Mutations in a minibinder against a DUF5655 domain-containing protein

The target was a DUF5655 domain-containing protein from Bacteroidota: MDKRTDEIIIRFENSWNNTEAFYRNLLEKHTGFNFVAPILEFIQELKNSGESKNFRLGTSMHTLIISRSVEHGLREDQKEIRIEKVNNLPDGFEYEVIMRQGKNVFRVYRVHNLNDEKVLNLLATLKETLID

The starting binder was: MTEEEKLANFQEFILEMFKNEFKKRGLKEDSPDFKRREQKVKDKYNKLVAEKHANPKITYEAIVMRMLEGRKDILPQ

This is the structural model for those sequences.
Amino acid sequence: MDKRTDEIIIRFENSWNNTEAFYRNLLEKHTGFNFVAPILEFIQELKNSGESKNFRLGTSMHTLIISRSVEHGLREDQKEIRIEKVNNLPDGFEYEVIMRQGKNVFRVYRVHNLNDEKVLNLLATLKETLID
Amino acid sequence: MTEEEKLANFQEFILEMFKNEFKKRGLKEDSPDFKRREQKVKDKYNKLVAEKHANPKITYEAIVMRMLEGRKDILPQ
């Protein structure tokens, strides 16, 4: 495995550790943030399945961001998945899951839980995009 | 710890979350725009605390979610 690939994997894995720490800190600081617990569980399950080598994680407020970016920060030039807990959705839906690039929205799904097939399909789609 | 102290600590935590997002979006911490948006966070939070004092059934989670739902009015584009 060449040095560039190793450096990318390290940056991705660091982003997972930092994002886990972020959500864990929210949960430890106040019960008002207990709603993020399923998001933390979701990223831990993905990490255990090996996805920390394939994606960067980040956050915007409470929103989880999943991307193929080598650098931290917001990117307008590549696709990303955004996962947000949203209150008062109809029919028991609890999350909005969005694939977008900058202001261009490609998919918007509402799901009851993050194990939904639509979420896994979006991850598979994102995995096919270029790491840069 | 008193209820007032718990709410003050909670405000500081929410404010830090917004301030970190302001910086991610390119605002300079010493700029007037940053300071104006910081005050908007404080004002919204104080309004929600007043609502909670008037209705104790309002939870801390509800305050967090109301702050987050309203974030577009506070965050830069």

All structures and binding effects described here were computed, and would need experiments to confirm them.

The first mutant was Phe18→Leu + Glu61→Trp. Binder Phe18, in helix 1, lay against target Met61, and binder Glu61, in helix 3, against target Gly32 and Phe33's neighbor Phe35. With both mutations introduced, predicted binding weakened greatly. The binder could not be placed reliably, so no contacts were available to explain why.

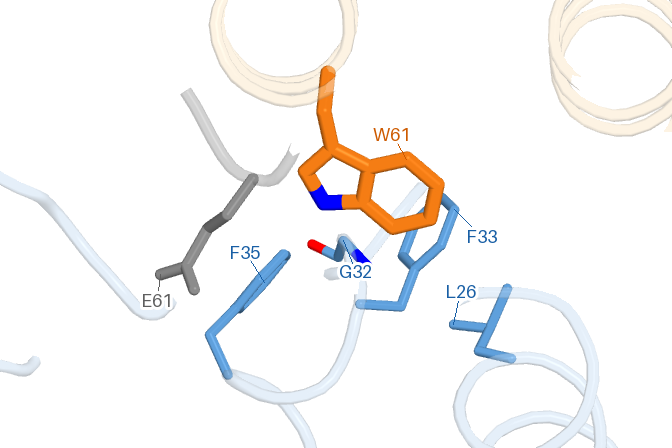
Glu61→Trp, overlaid on the parent's pose, with the old side chain gray, the new one orange, and target Leu26, Gly32, Phe33 and Phe35 blue. Dashes in these pictures mark polar contacts in a single prediction; some don't hold up in repeat predictions, and the text doesn't count them.

Val64→Leu + Leu75→Pro changed a helix 3 valine touching target Gly32, Phe33 and Phe35, and a loop leucine touching target Met61. The pair strongly disfavored modelled binding. Leu64 lost target Gly32, Pro75 made no lasting contact, and binder Glu61 left both its partners. Proline may have removed useful packing or distorted the loop.

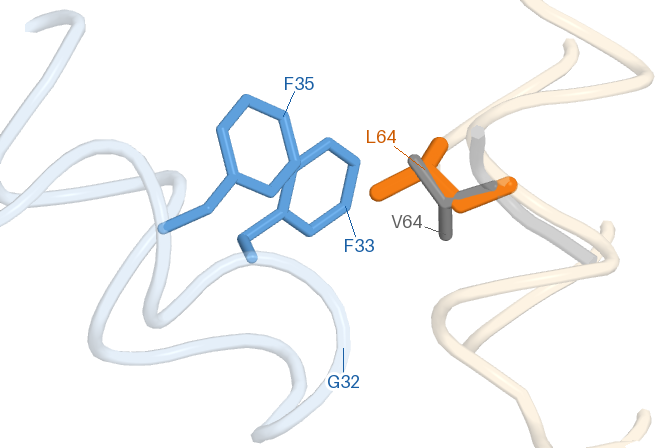
Val64→Leu beside target Gly32, Phe33 and Phe35.

Phe13→Asn + Phe18→Met replaced two helix 1 rings, the first on target Leu26, Lys29 and Phe33, the second on target Met61. This mutant was predicted to bind worse. Only the Leu26 contact disappeared, but a small polar amide probably suited this largely nonpolar surface poorly.

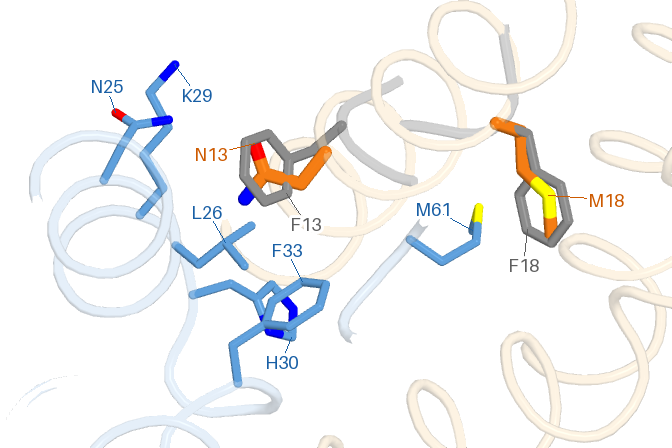
Phe13→Asn + Phe18→Met with target Leu26, Lys29, Phe33 and Met61.

Phe10→Thr + Val64→Leu paired the earlier valine mutation with removal of a helix 1 ring from target His30 and Phe33. Given these, the binder was expected to bind about as before. Thr10 hydrogen-bonded to target His30, and Leu64 touched target Gly32 and Phe33. Leucine thus seemed tolerable, pointing to Pro75 in the earlier loss.

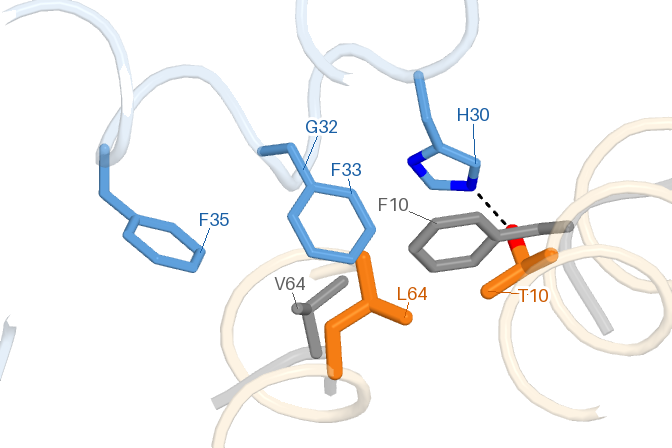
Phe10→Thr + Val64→Leu with target His30, Gly32, Phe33 and Phe35.

Glu61→Leu + Glu69→Asp altered two helix 3 glutamates, one resting on target Gly32 and Phe35, the other grazing target Asn87. Once both were in, computed affinity was far lower. The binder shifted, Leu61 met target Phe33, and binder Val64 lost all its packing. Glu61 may have helped set the position of the helix.

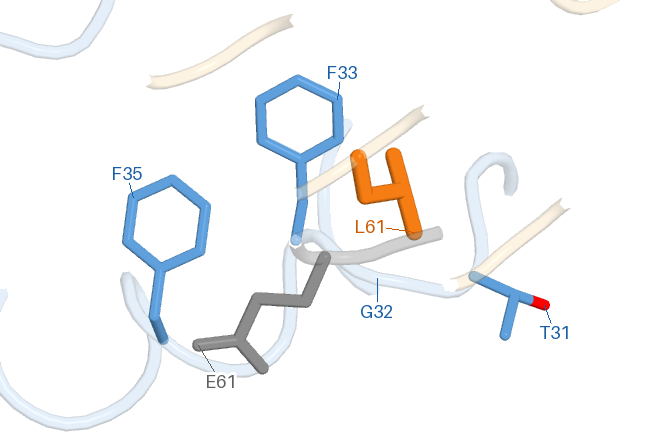
Glu61→Leu near target Thr31, Gly32, Phe33 and Phe35.

In Lys24→Leu + Arg71→Gln, the helix 1 lysine had hydrogen-bonded to the backbone of target Thr59, while the helix 3 arginine had touched target Met61 and formed a salt bridge with target Glu84. There was reason to expect weaker binding. Leu24 reached target Leu74 and Gln71 kept Met61, but binder Leu68 slipped off that methionine. The new packing apparently could not replace the polar links.

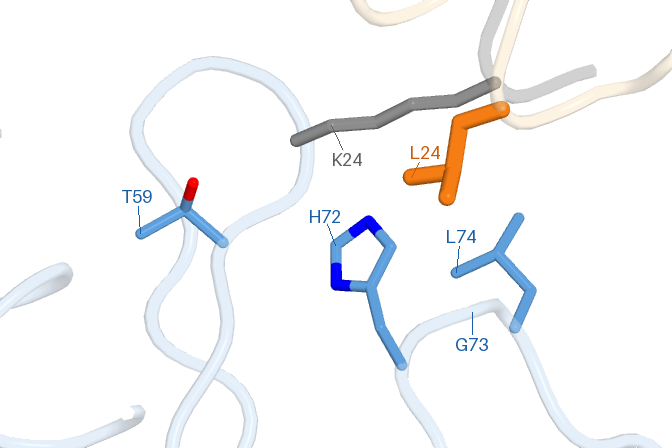
Lys24→Leu near target Thr59 and Leu74.

Phe13→Tyr + Glu69→Val changed the ring on target Leu26, Lys29 and Phe33 and the glutamate skimming target Asn87. Predicted binding stayed about the same, and the parent was retained. Tyr13 kept Lys29 and Phe33, and Val69 remained peripheral, suggesting that position 13 could do without Leu26.

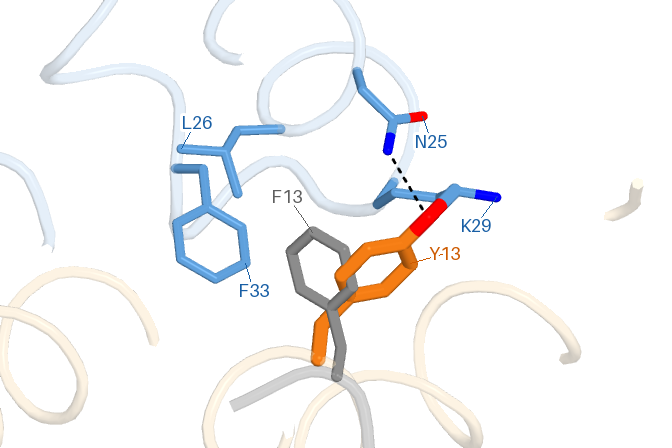
Phe13→Tyr with target Asn25, Leu26, Lys29 and Phe33.

Phe10→Leu + Tyr60→Leu removed two rings, in helices 1 and 3, from target His30; the first had also touched target Phe33. The pair favored modelled binding, and this mutant became the parent. Leu10 only brushed target Thr31 and Phe33, while Leu60 rested on Thr31. These sparse contacts did not explain the gain, though crowding near His30 may have eased.

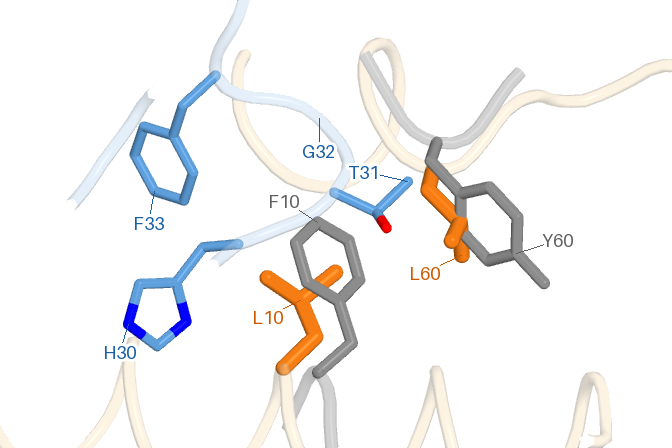
Phe10→Leu + Tyr60→Leu along the target loop from His30 to Phe33.

Phe18→Ala + Leu68→Ala truncated two side chains on target Met61, the helix 3 leucine also touching target His62. The mutant was predicted to bind far worse. Ala18 lost steady contact and Ala68 scarcely reached His62. Methyl groups were probably too small to bury the methionine.

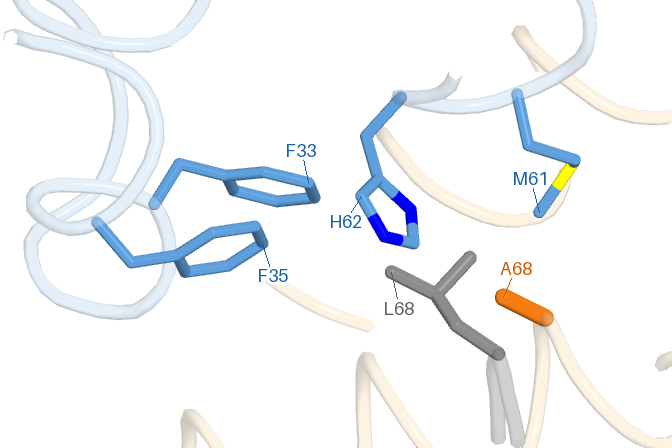
Leu68→Ala with target Phe33, Phe35, Met61 and His62.

Leu10→Phe + Lys24→Arg replaced the leucine brushing target Thr31 and Phe33 and the lysine bonded to target Thr59. So altered, the binder was expected to bind less well. Phe10 covered target His30, Gly32 and Phe33, binder Leu60 left Thr31, and Arg24 hydrogen-bonded to target Ser60 instead of Thr59. Either the returning bulk or the redirected bond could have been responsible.

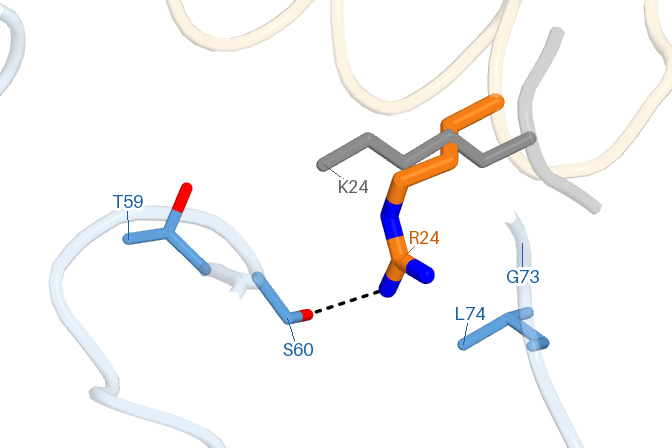
Lys24→Arg near target Thr59, Ser60 and Leu74.

Glu61→Tyr + Val64→Lys changed neighbors that shared target Gly32 and Phe35, with the valine also on target Phe33. Computed affinity was much lower. Tyr61 kept only Phe35, Lys64 hydrogen-bonded to the target backbone at Thr31 and Gly32, and binder Leu60 and Leu68 lost packing. Placing a charge against this aromatic patch likely cost more than the bonds returned.

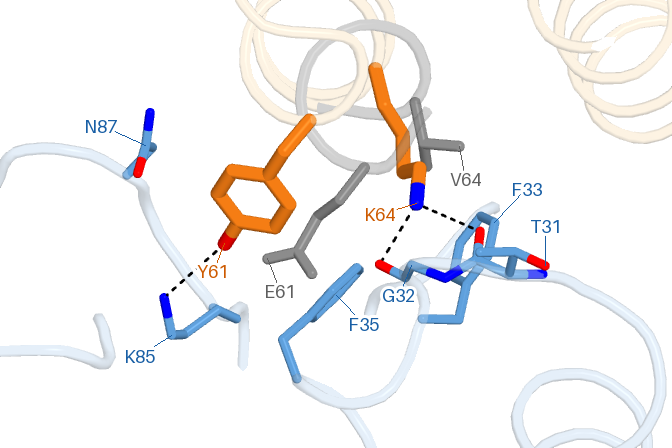
Glu61→Tyr + Val64→Lys with target Thr31, Gly32, Phe33 and Phe35.

Leu10→Phe + Met65→Gln exchanged the lightly engaged leucine and a helix 3 methionine lying on target Phe35 and Asn87. The prediction was for weaker binding. Gln65 kept both partners and added a hydrogen bond to Asn87, but Phe10 found no stable contact. Binder Leu60 again left target Thr31, casting suspicion on the shared phenylalanine.

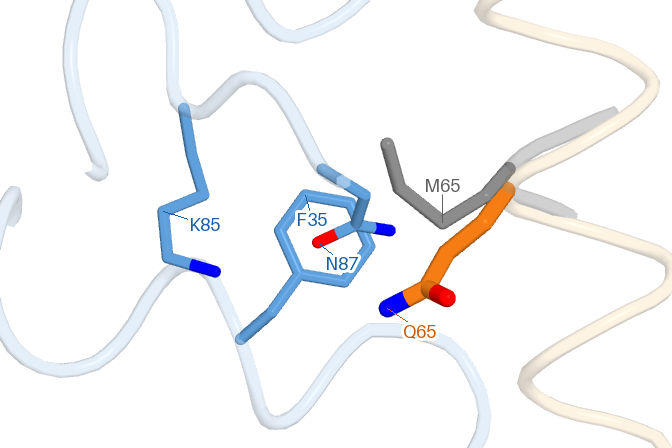
Met65→Gln with target Phe35, Lys85 and Asn87.

Lys6→Gln + Leu60→Tyr replaced a helix 1 lysine with no regular partner and the leucine on target Thr31. Predicted binding improved, making this the new parent. Gln6 had no regular partner either, and Tyr60 also sat on Thr31, so the contacts gave no explanation. The tyrosine's successful return suggested that Leu10 had supplied the earlier gain.

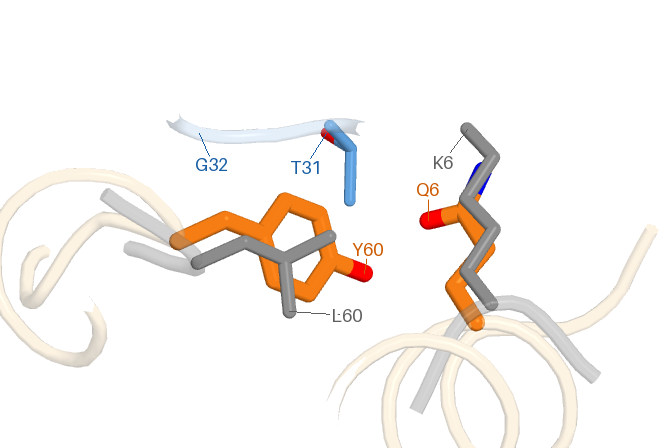
Lys6→Gln + Leu60→Tyr near target Thr31 and Gly32.

Met17→Ile + Phe18→Ile changed adjacent helix 1 residues on target Met61, the first also touching target Phe33. Together they heavily disfavored modelled binding. Ile17 kept only Met61, and Ile18 fell out of contact. The β-branched side chains probably lacked the necessary reach.

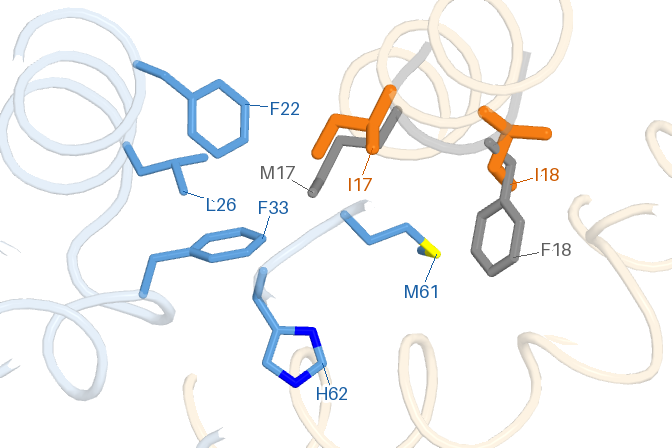
Met17→Ile + Phe18→Ile with target Leu26, Phe33 and Met61.

Phe18→Val + Leu75→Phe replaced the ring on target Met61 and the loop leucine that now only grazed it. This mutant was predicted to bind much worse. Phe75 settled against Met61, but Val18 did not, and binder Met17 and Arg71 lost packing. A ring supplied from the loop apparently could not substitute for Phe18.

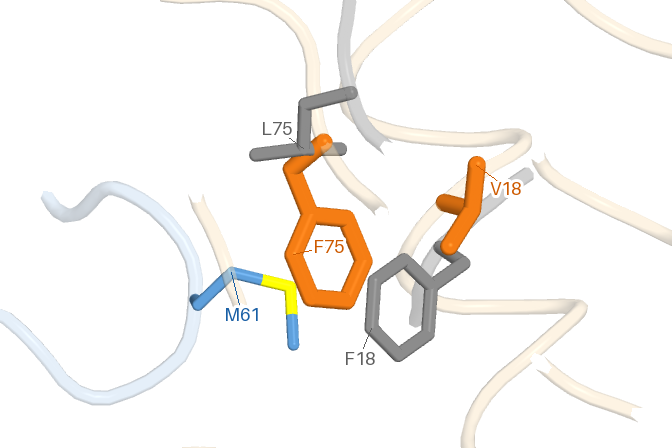
Phe18→Val + Leu75→Phe around target Met61.

In Glu21→Leu + Glu69→Asp, the helix 1 glutamate had hydrogen-bonded to target Ser60 and the backbone of target Met61, while in this parent Glu69 bonded to the backbone of target Asn87. Given both, the binder was expected to bind worse. Leu21 merely leaned on Met61, and the shorter Asp69 hardly reached Asn87. The lost hydrogen bonds were the likely cause.

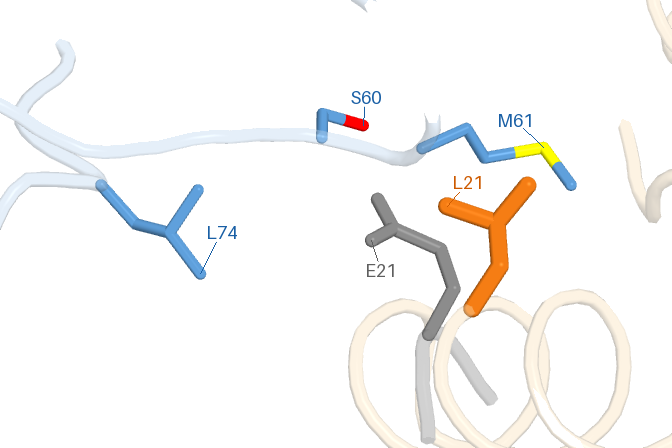
Glu21→Leu with target Ser60, Met61 and Leu74.

Phe13→Ile + Phe22→Leu replaced one helix 1 ring, now on target Leu26, His30 and Phe33, and another without consistent target contact. Computed affinity was higher, and both mutations were kept. Ile13 lay on target Lys29, His30 and Phe33, Leu22 stayed out of contact, and binder Gln6 and Asn9 engaged His30. The smaller isoleucine may have let the helix settle against this loop, although Leu22 could have contributed indirectly.

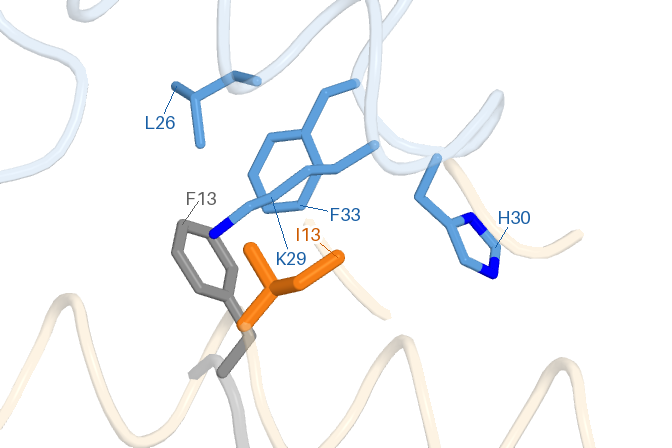
Phe13→Ile with target Leu26, Lys29, His30 and Phe33.

That mutant was the best overall, differing from the start by Lys6→Gln + Phe10→Leu + Phe13→Ile + Phe22→Leu and predicted to bind far better: MTEEEQLANLQEIILEMFKNELKKRGLKEDSPDFKRREQKVKDKYNKLVAEKHANPKITYEAIVMRMLEGRKDILPQ

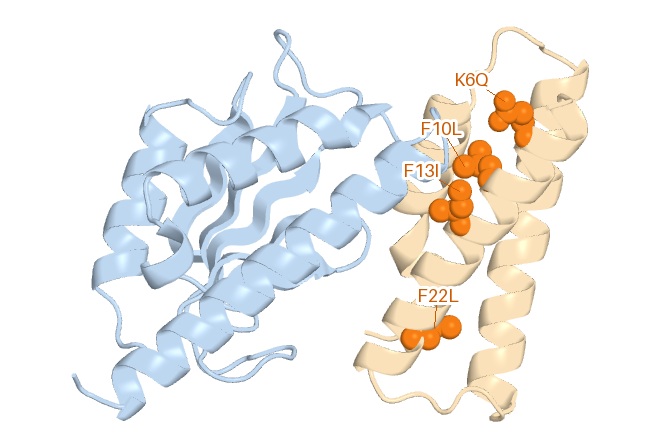
The final complex, with the target pale blue, the binder pale orange, and side chains that differ from the start as orange spheres.

The predictions favored a binder that covered target Met61, Phe33 and Phe35 with nonpolar side chains: long Met17, aromatic Phe18, and Val64, Met65, Leu68 and Leu75. Near target His30, they preferred aliphatic Leu10 and Ile13 alongside Gln6 and Tyr60. Around this core, they favored keeping binder Glu21 and Lys24 for hydrogen bonds, Arg71 for its salt bridge, and Glu61 against target Gly32 and Phe35. Every mutant that replaced binder Phe18 or Glu61 fared worse. Other changes to avoid were shortening positions 17 or 68, a charge at 64, proline at 75, and trading polar anchors for leucine. Because the mutations came in pairs, each of these single-position preferences remained an inference.